Editing a minibinder against the transcriptional repressor NrdR

The starting design was a helical minibinder of 69 residues with no settled position on its target, the transcriptional repressor NrdR from Chloroflexota. All structures and binding outcomes described here were computed, and none was measured.

Target sequence, possibly a single domain of the protein: MKCPYCEAGESKVTDSRDAENGVRRRRECLSCGRRFTTHEQVRLPVLLVDKRDGRRQEFNRDKLISGIDMACTRRPISRRDIDRLADDIETELQRLGSGVVKSRDLGLMVLERLRILDEVAYMRYASVYYDFQAAGDFEEQAQSLRQGQPEPLVSVAAVSNRRTRTRSAPRRSAPGRRPTA

Starting binder sequence: DEKEEEVKKLLKKLEKNGYKKAFKFFSAFFEKILKKDPEKKEELLEDLIDIIEFIVEKSSGELKKIFDI

A model of the two together, with the target as the first chain:
């Protein structure tokens, strides 16, 4: 470790303490005797996304959030909820440790979490994600999302949405009518 | 029923815009929804309107760019 005062290469560690994002060390130069502090940090690998066309791009949190936000248009879902969903996905990707995720798998991670949060937003995201014009891909992927639920996506979404969509809007007591917000 | 007519209108737009498989998929669900109790039917129709309306309004290649994560 090069001393910032005399540029000598030898110093001793006199104290080490855990810091929020690394290790803080107090050092003393063996040449000039001056003391200085260093910070050691773990550098996490850059997450890469394998696109469907075979290219790789860096994972972009803002791009992920933009798609989720679009699907949540006029839904009772806060920006904080969207940020938490994105944070949870990033944490899972880092935990897996591969450094690369397929765009398809990333979308499935979003869909899994959206289904719990809001079934309408889930169905909107799924409709764009699966490209409805490629019928075989849509039906196959919809079955994959329904693991443990043999019913159609619309039926599942409607039932779950009825039970959980009213966190900010109580709607269960209105006779003969159900407003959307 | 006003919401039933709105769903029919939106389904026709799906078909016209070339979403043949989505049209078939949501048409089958619409038929099932019509057989539900009135309260549940109304809720499901509202959700179906919201979903199809989104698809019809956001069906351009620009949506795929936004969702290409």
């Amino acid at each position: 470790m090069k001393c910032p005062y005399c540029e000598a290469g030898e110093s001793k560690v006199t104290d080490s303490r855990d810091a929020e994002n690394g290790v803080r060390r107090r050092r003393e130069c063996l040449s000039c005797g001056r003391r200085f502090t260093t910070h050691e940090q773990v550098r996490l690998p850059v997450l890469l996304v394998d696109k469907r066309d075979g290219r790789r791009q860096e994972f972009n949190r803002d791009k992920l959030i933009s798609g989720i936000d679009m699907a949540c248009t006029r839904r009772p879902i806060s920006r904080r909820d969207i940020d938490r969903l994105a944070d949870d996905i990033e944490t899972e990707l880092q935990r897996l440790g591969s450094g690369v995720v397929k765009s398809r798998d990333l979308g499935l991670m979003v869909l899994e979490r959206l289904r719990i949060l809001d079934e309408v937003a889930y169905m909107r995201y799924a409709s764009v994600y699966y490209d409805f014009q490629a019928a075989g891909d849509f039906e196959e992927q919809a079955q994959s999302l329904r693991q443990g639920q043999p019913e159609p996506l619309v039926s599942v979404a409607a039932v779950s949405n009825r039970r959980t969509r009213t966190r900010s809007a109580p709607r269960r007591s209105a006779p003969g009518r159900r407003p959307t917000a | 029923d006003e919401k039933e007519e709105e769903v029919k209108k939106l389904l026709k737009k799906l078909e016209k815009n070339g979403y043949k498989k989505a049209f078939k998929f949501f048409s089958a669900f619409f038929e099932k929804i019509l057989k539900k109790d009135p309260e549940k039917k109304e809720e499901l129709l509202e959700d179906l309107i919201d979903i199809i309306e989104f698809i019809v309004e956001k069906s351009s290649g620009e949506l795929k760019k936004i969702f290409d994560i």

Each trial edited the best design so far, and its edits were carried forward only if predicted binding improved.

After K21Y in trial 1, the binder was predicted to have about the same affinity as the starting design. Exchanging a charged side chain in helix 2 for an aromatic one left its placement on the target uncertain.

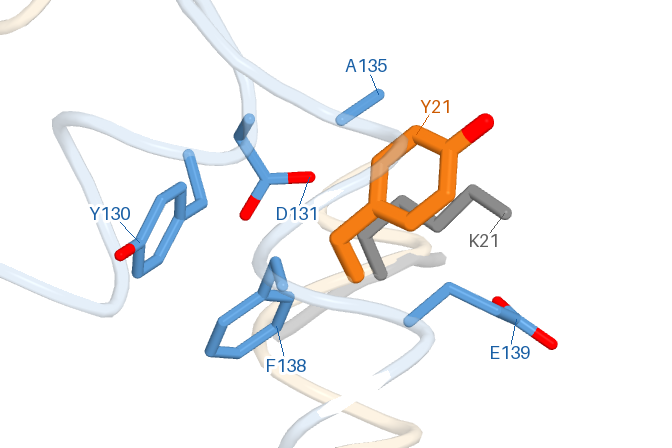
K21Y, with the old side chain in gray, the new one in orange, and target residues including Tyr130, Asp131 and Phe138 in blue. Dashes in these pictures mark polar contacts in a single prediction; only those that persist from model to model count as bonds in the text.

In trial 2, F67M appeared to improve modelled binding greatly. The binder now took a defined position, with Met67 in helix 4 lying against the target's Arg52, Tyr129 and Phe132. A flexible hydrophobic chain may have fitted among these large residues where a rigid ring could not. The edit was carried forward.

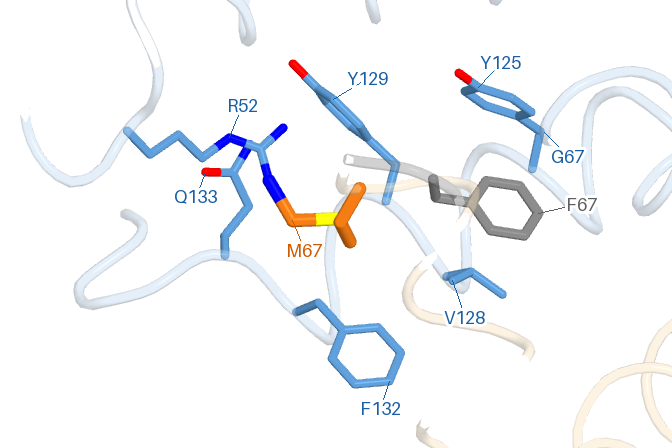
F67M beside target residues including Arg52, Tyr129 and Phe132.

Trial 3 made I66M, and the prediction was that binding would be compromised. Ile66 in helix 4 had touched the target's Gly67, Tyr125 and Val128, whereas methionine met Lys63, Ser66, Gly67 and Met70. The binder shifted, and its helix 2 lost contacts with target Ser127 and Asp131. In this background, the longer side chain seemed to unsettle the wider interface.

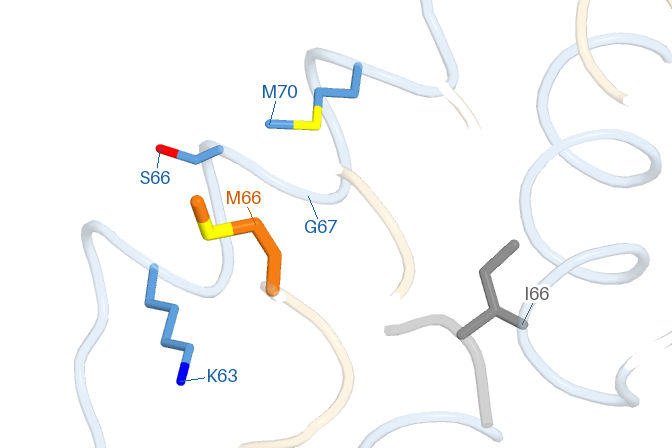
I66M with target Lys63, Ser66, Gly67 and Met70.

The K36E variant of trial 4 was predicted to bind less tightly than the best design so far. Neither side chain at this loop position made lasting contact with the target. The binder sat differently after the charge reversal, but local contacts did not explain the loss.

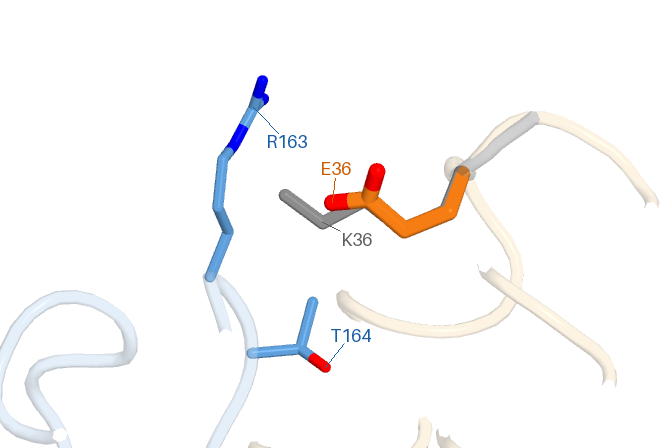
K36E with target Arg163 and Thr164.

After Y19M and M67V in trial 5, the binder showed a gain in computed affinity. Its loop residue 19 stayed against target Asp131, while residue 67 kept target Tyr129 and exchanged Arg52 and Phe132 for Tyr125 and Val128. The binder shifted, adding a backbone hydrogen bond from its Lys20 to target Asp131 and contacts from its Lys21 to target Tyr130 and Ala134. Compact valine plausibly suited the hydrophobic patch, though neither edit was tested alone. Both were carried forward.

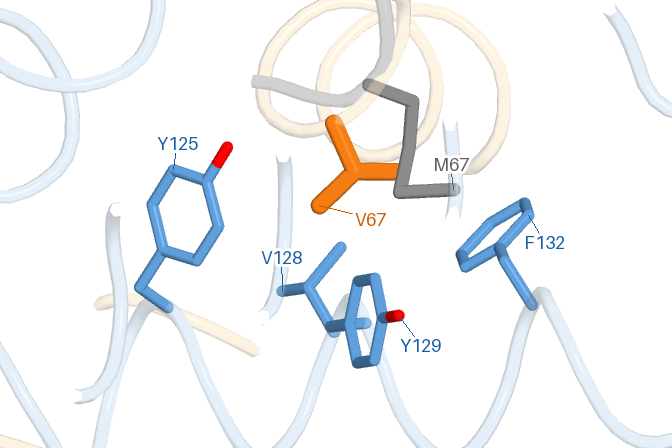
M67V among target Tyr125, Val128, Tyr129 and Phe132.

In trial 6, K9R appeared to have little effect on predicted binding. This helix 1 position kept its charge and had no steady partner on the target either way. Elsewhere, binder Phe25 reached target Met123, while binder Lys21 left target Tyr130 and Ala134.

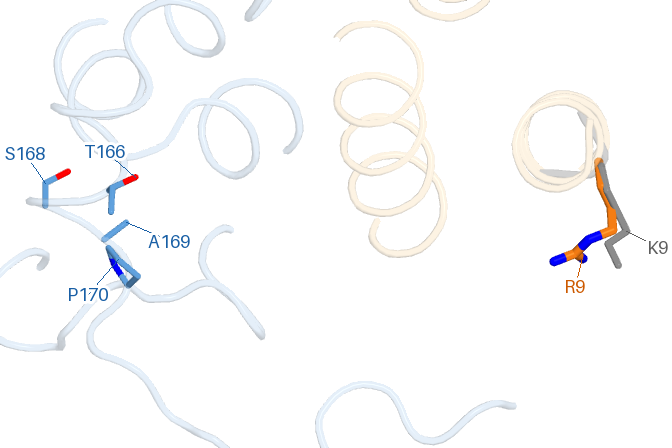
K9R with target Thr166, Ser168, Ala169 and Pro170.

Trial 7 made K21Y on the current background, where binding was expected to suffer. Like lysine, tyrosine touched target Tyr130 and Asp131 and kept the backbone hydrogen bond to the latter, but it traded target Ala134 for Phe138 and Gln141. The binder shifted and gained other contacts too, so the contacts offered no clear reason for the decline.

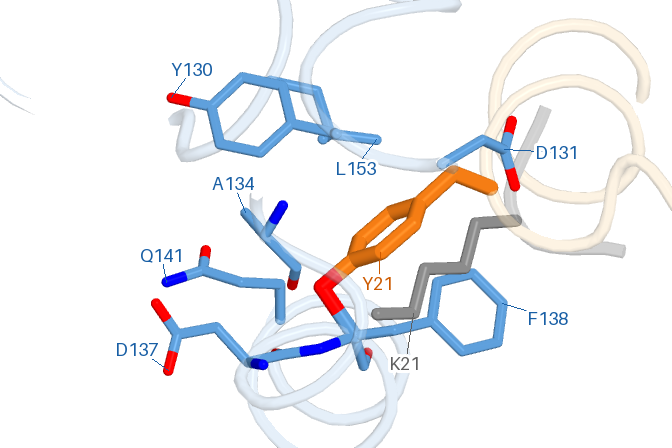
K21Y near target residues including Tyr130, Asp131, Phe138 and Gln141.

The K12R and K64R variant of trial 8 was modelled as binding about as tightly as the best design so far. Binder residue 12 remained off the interface, and residue 64 in helix 4 still leaned on target Phe132, as either long, positive side chain can. A new salt bridge between binder Lys24 and target Glu139 came with lost contacts at binder Lys20 and Lys21.

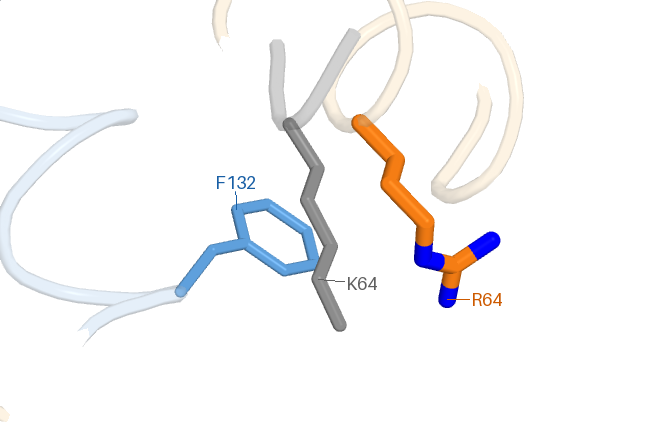
K64R beside target Phe132.

After K64P in trial 9, the binder showed a large loss in predicted affinity. Lysine had rested against target Phe132, while proline only grazed target Val128. Proline lacks the backbone amide hydrogen that a helix uses, so it may also have distorted helix 4 in a way that arginine did not.

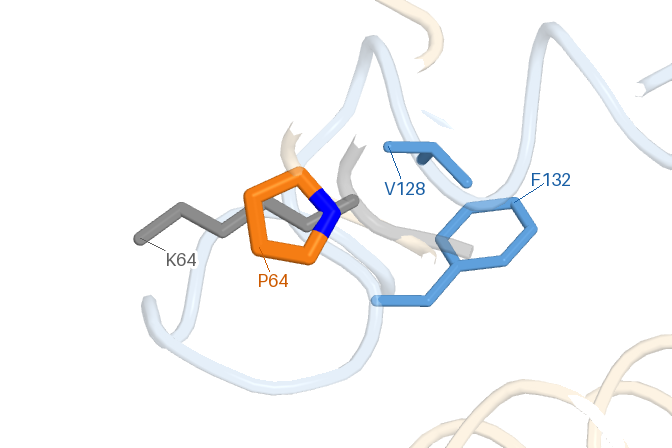
K64P with target Val128 and Phe132.

In trial 10, D47Y with V67L appeared to impair modelled binding severely. Binder residue 47 in helix 3 lost its charge but still touched target Val120. Leu67 gave up the target's Tyr125 and Val128 and lay against Tyr129 and Phe132, much as methionine had. A poorer fit there, the bulk of tyrosine, or both could have been responsible.

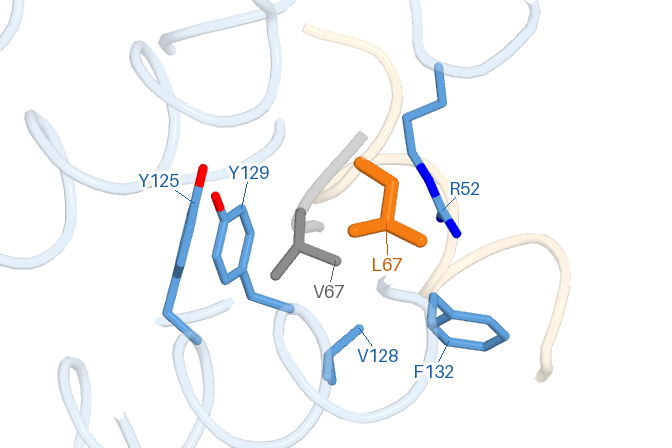
V67L among target Arg52, Tyr125, Val128, Tyr129 and Phe132.

Trial 11 made E5I and I66V, which by prediction would leave binding largely untouched. Binder residue 5 had no regular contact before or after. Val66 kept isoleucine's contacts with target Gly67, Met70 and Tyr125, suggesting that a slightly smaller branched side chain could cover the same surface.

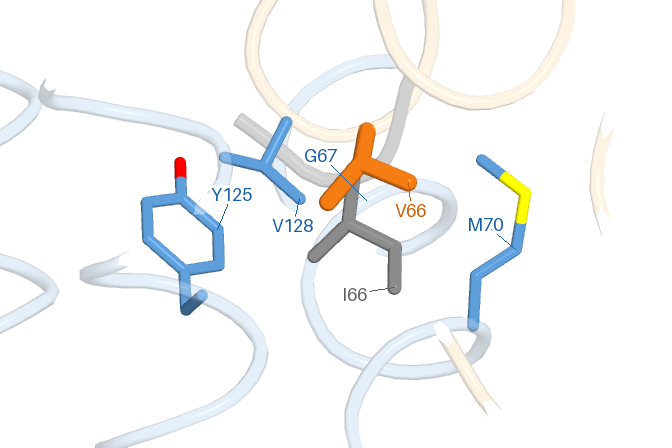
I66V with target Gly67, Met70, Tyr125 and Val128.

The E5D and V67I variant of trial 12 was predicted to bind about as tightly as the best design so far. Binder residue 5 again stayed clear of the target. Ile67 retained target Tyr125, Val128 and Tyr129 and added Phe132. Isoleucine, like valine, branches next to the backbone, which may explain why it held contacts that leucine had lost.

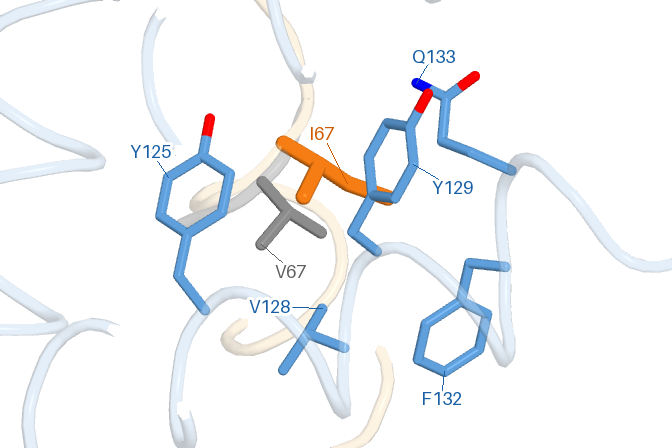
V67I among target Tyr125, Val128, Tyr129, Phe132 and Gln133.

After I66M in trial 13, the binder showed a gain in predicted affinity. Methionine kept target Gly67, Met70 and Tyr125 and extended to Ala71 and Val128. As the binder shifted, its Glu43 formed a salt bridge with target Arg162, and its Asp50 a backbone hydrogen bond with target Arg124. The same edit had fared worse in trial 3, before the binder carried Met19 and Val67, so its extra reach apparently helped only when those changes had repositioned it. The edit was carried forward.

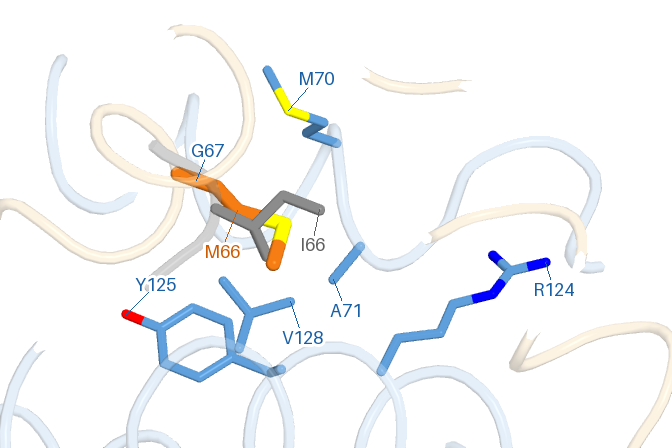
I66M among target residues including Gly67, Met70, Ala71, Tyr125 and Val128.

In trial 14, F54N appeared to impair computed binding greatly. The ring of Phe54 in helix 3 had spanned the target's Met70, Ala71, Thr73 and Arg124, and asparagine retained only Arg124. Binder Asp47 and Asp50 also lost touch with target Val120. A small polar side chain probably could not replace the broad nonpolar surface that had bridged these two stretches of the target.

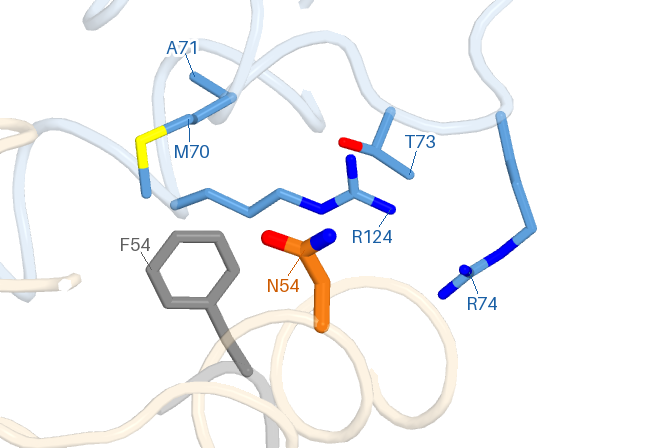
F54N with target Met70, Ala71, Thr73, Arg74 and Arg124.

Trial 15 made D47N, and binding was expected to remain much as it was. Asparagine kept the contact with target Val120, but the salt bridges from binder residues 47 and 43 to target Arg162 disappeared. Those charge pairs therefore seemed to contribute little, and loss of charge alone was an unlikely explanation for trial 10.

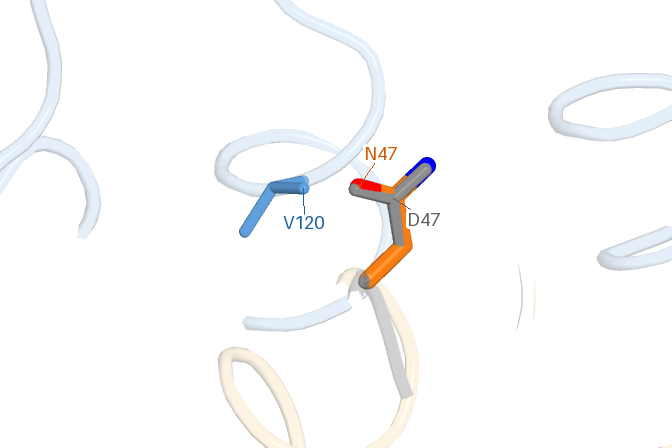
D47N beside target Val120.

The F25L and I69V variant of trial 16 bound, in the model, about as tightly as the best design so far. Binder residue 25 lost its contact with target Met123. At the binder's C terminus, valine kept target Leu64 and Leu106 and added Ser103. Smaller hydrophobic side chains seemed acceptable at these positions, at least as a pair.

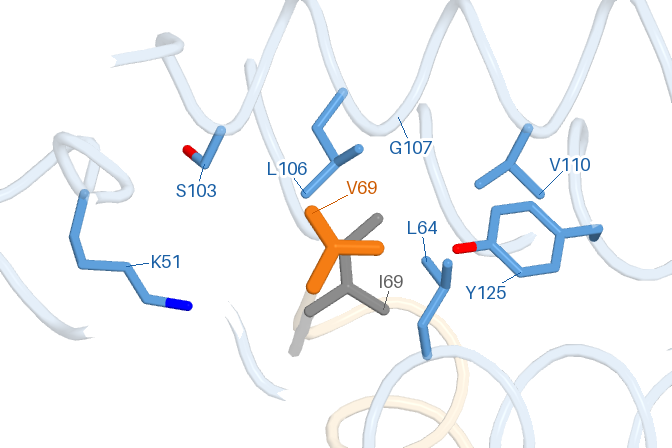
I69V near target residues including Leu64, Ser103 and Leu106.

After F29W and L44Y in trial 17, predicted affinity was on a par with the best design so far. The larger ring at binder position 29 met target Leu153 in place of Met123, perhaps an even exchange of hydrophobic contacts. Binder residue 44 had no consistent target partner in either form.

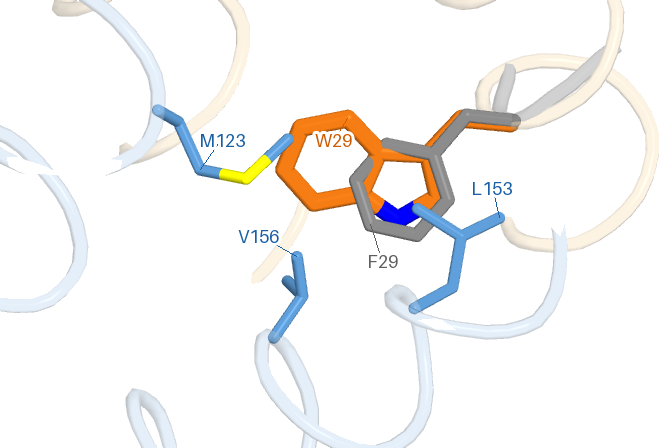
F29W with target Met123, Leu153 and Val156.

In trial 18, K3L with E46K appeared to have little effect on modelled binding. Neither binder position engaged the target steadily before or after. The salt bridge from binder Glu43 to target Arg162 was again lost without evident cost.

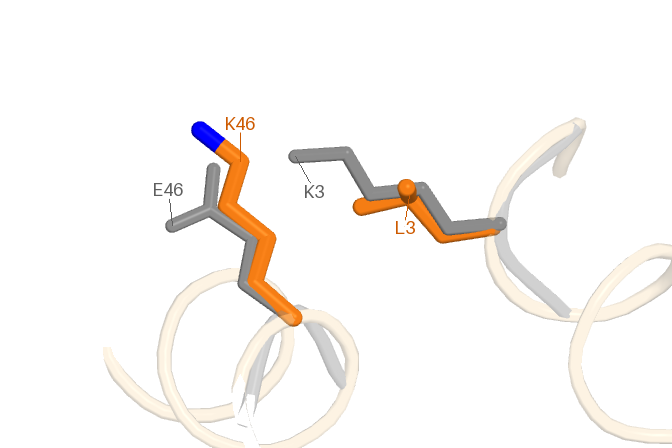
E46K and K3L, with no target residue near enough to be drawn.

The best design overall came from trial 13 and differed from the start by Y19M, I66M and F67V. It was predicted to bind far better than the starting design, with a confidently modelled interface.

Final binder sequence: DEKEEEVKKLLKKLEKNGMKKAFKFFSAFFEKILKKDPEKKEELLEDLIDIIEFIVEKSSGELKKMVDI

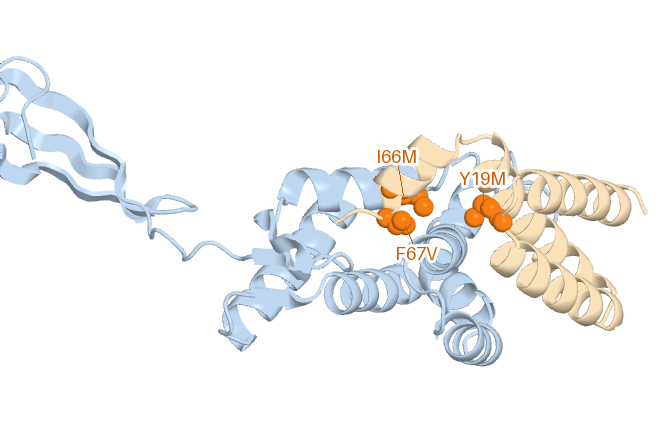
The whole final complex, with the target in pale blue, the binder in pale orange, and side chains that differ from the start as orange spheres.

The predictions favored a hydrophobic face, built from binder helices 3 and 4, over the target's Gly67 to Ala71 and Val120 to Phe132. Binder position 54 did far better with a large nonpolar ring than with a small amide. Position 67 suited valine or isoleucine against target Tyr125, Val128 and Tyr129, and position 66 favored methionine once Met19 and Val67 were present. Binder Ile51, Leu63 and Ile69 extended this face.

Around it, binder Lys21 and Ala22 made backbone hydrogen bonds to target Asp131, which binder Met19 also touched. Acidic binder residues met basic target residues: Asp50 with Arg75 and Arg124, Glu57 with Arg74, and Asp68 with Lys51 and Lys63. No trial tested those pairs, whereas the bridges to target Arg162 seemed dispensable.

On the binder, the predictions argued against asparagine at 54, proline at 64, phenylalanine at 67, tyrosine at 21, glutamate at 36, and tyrosine at 47 combined with leucine at 67. Edits away from the interface brought no predicted gain.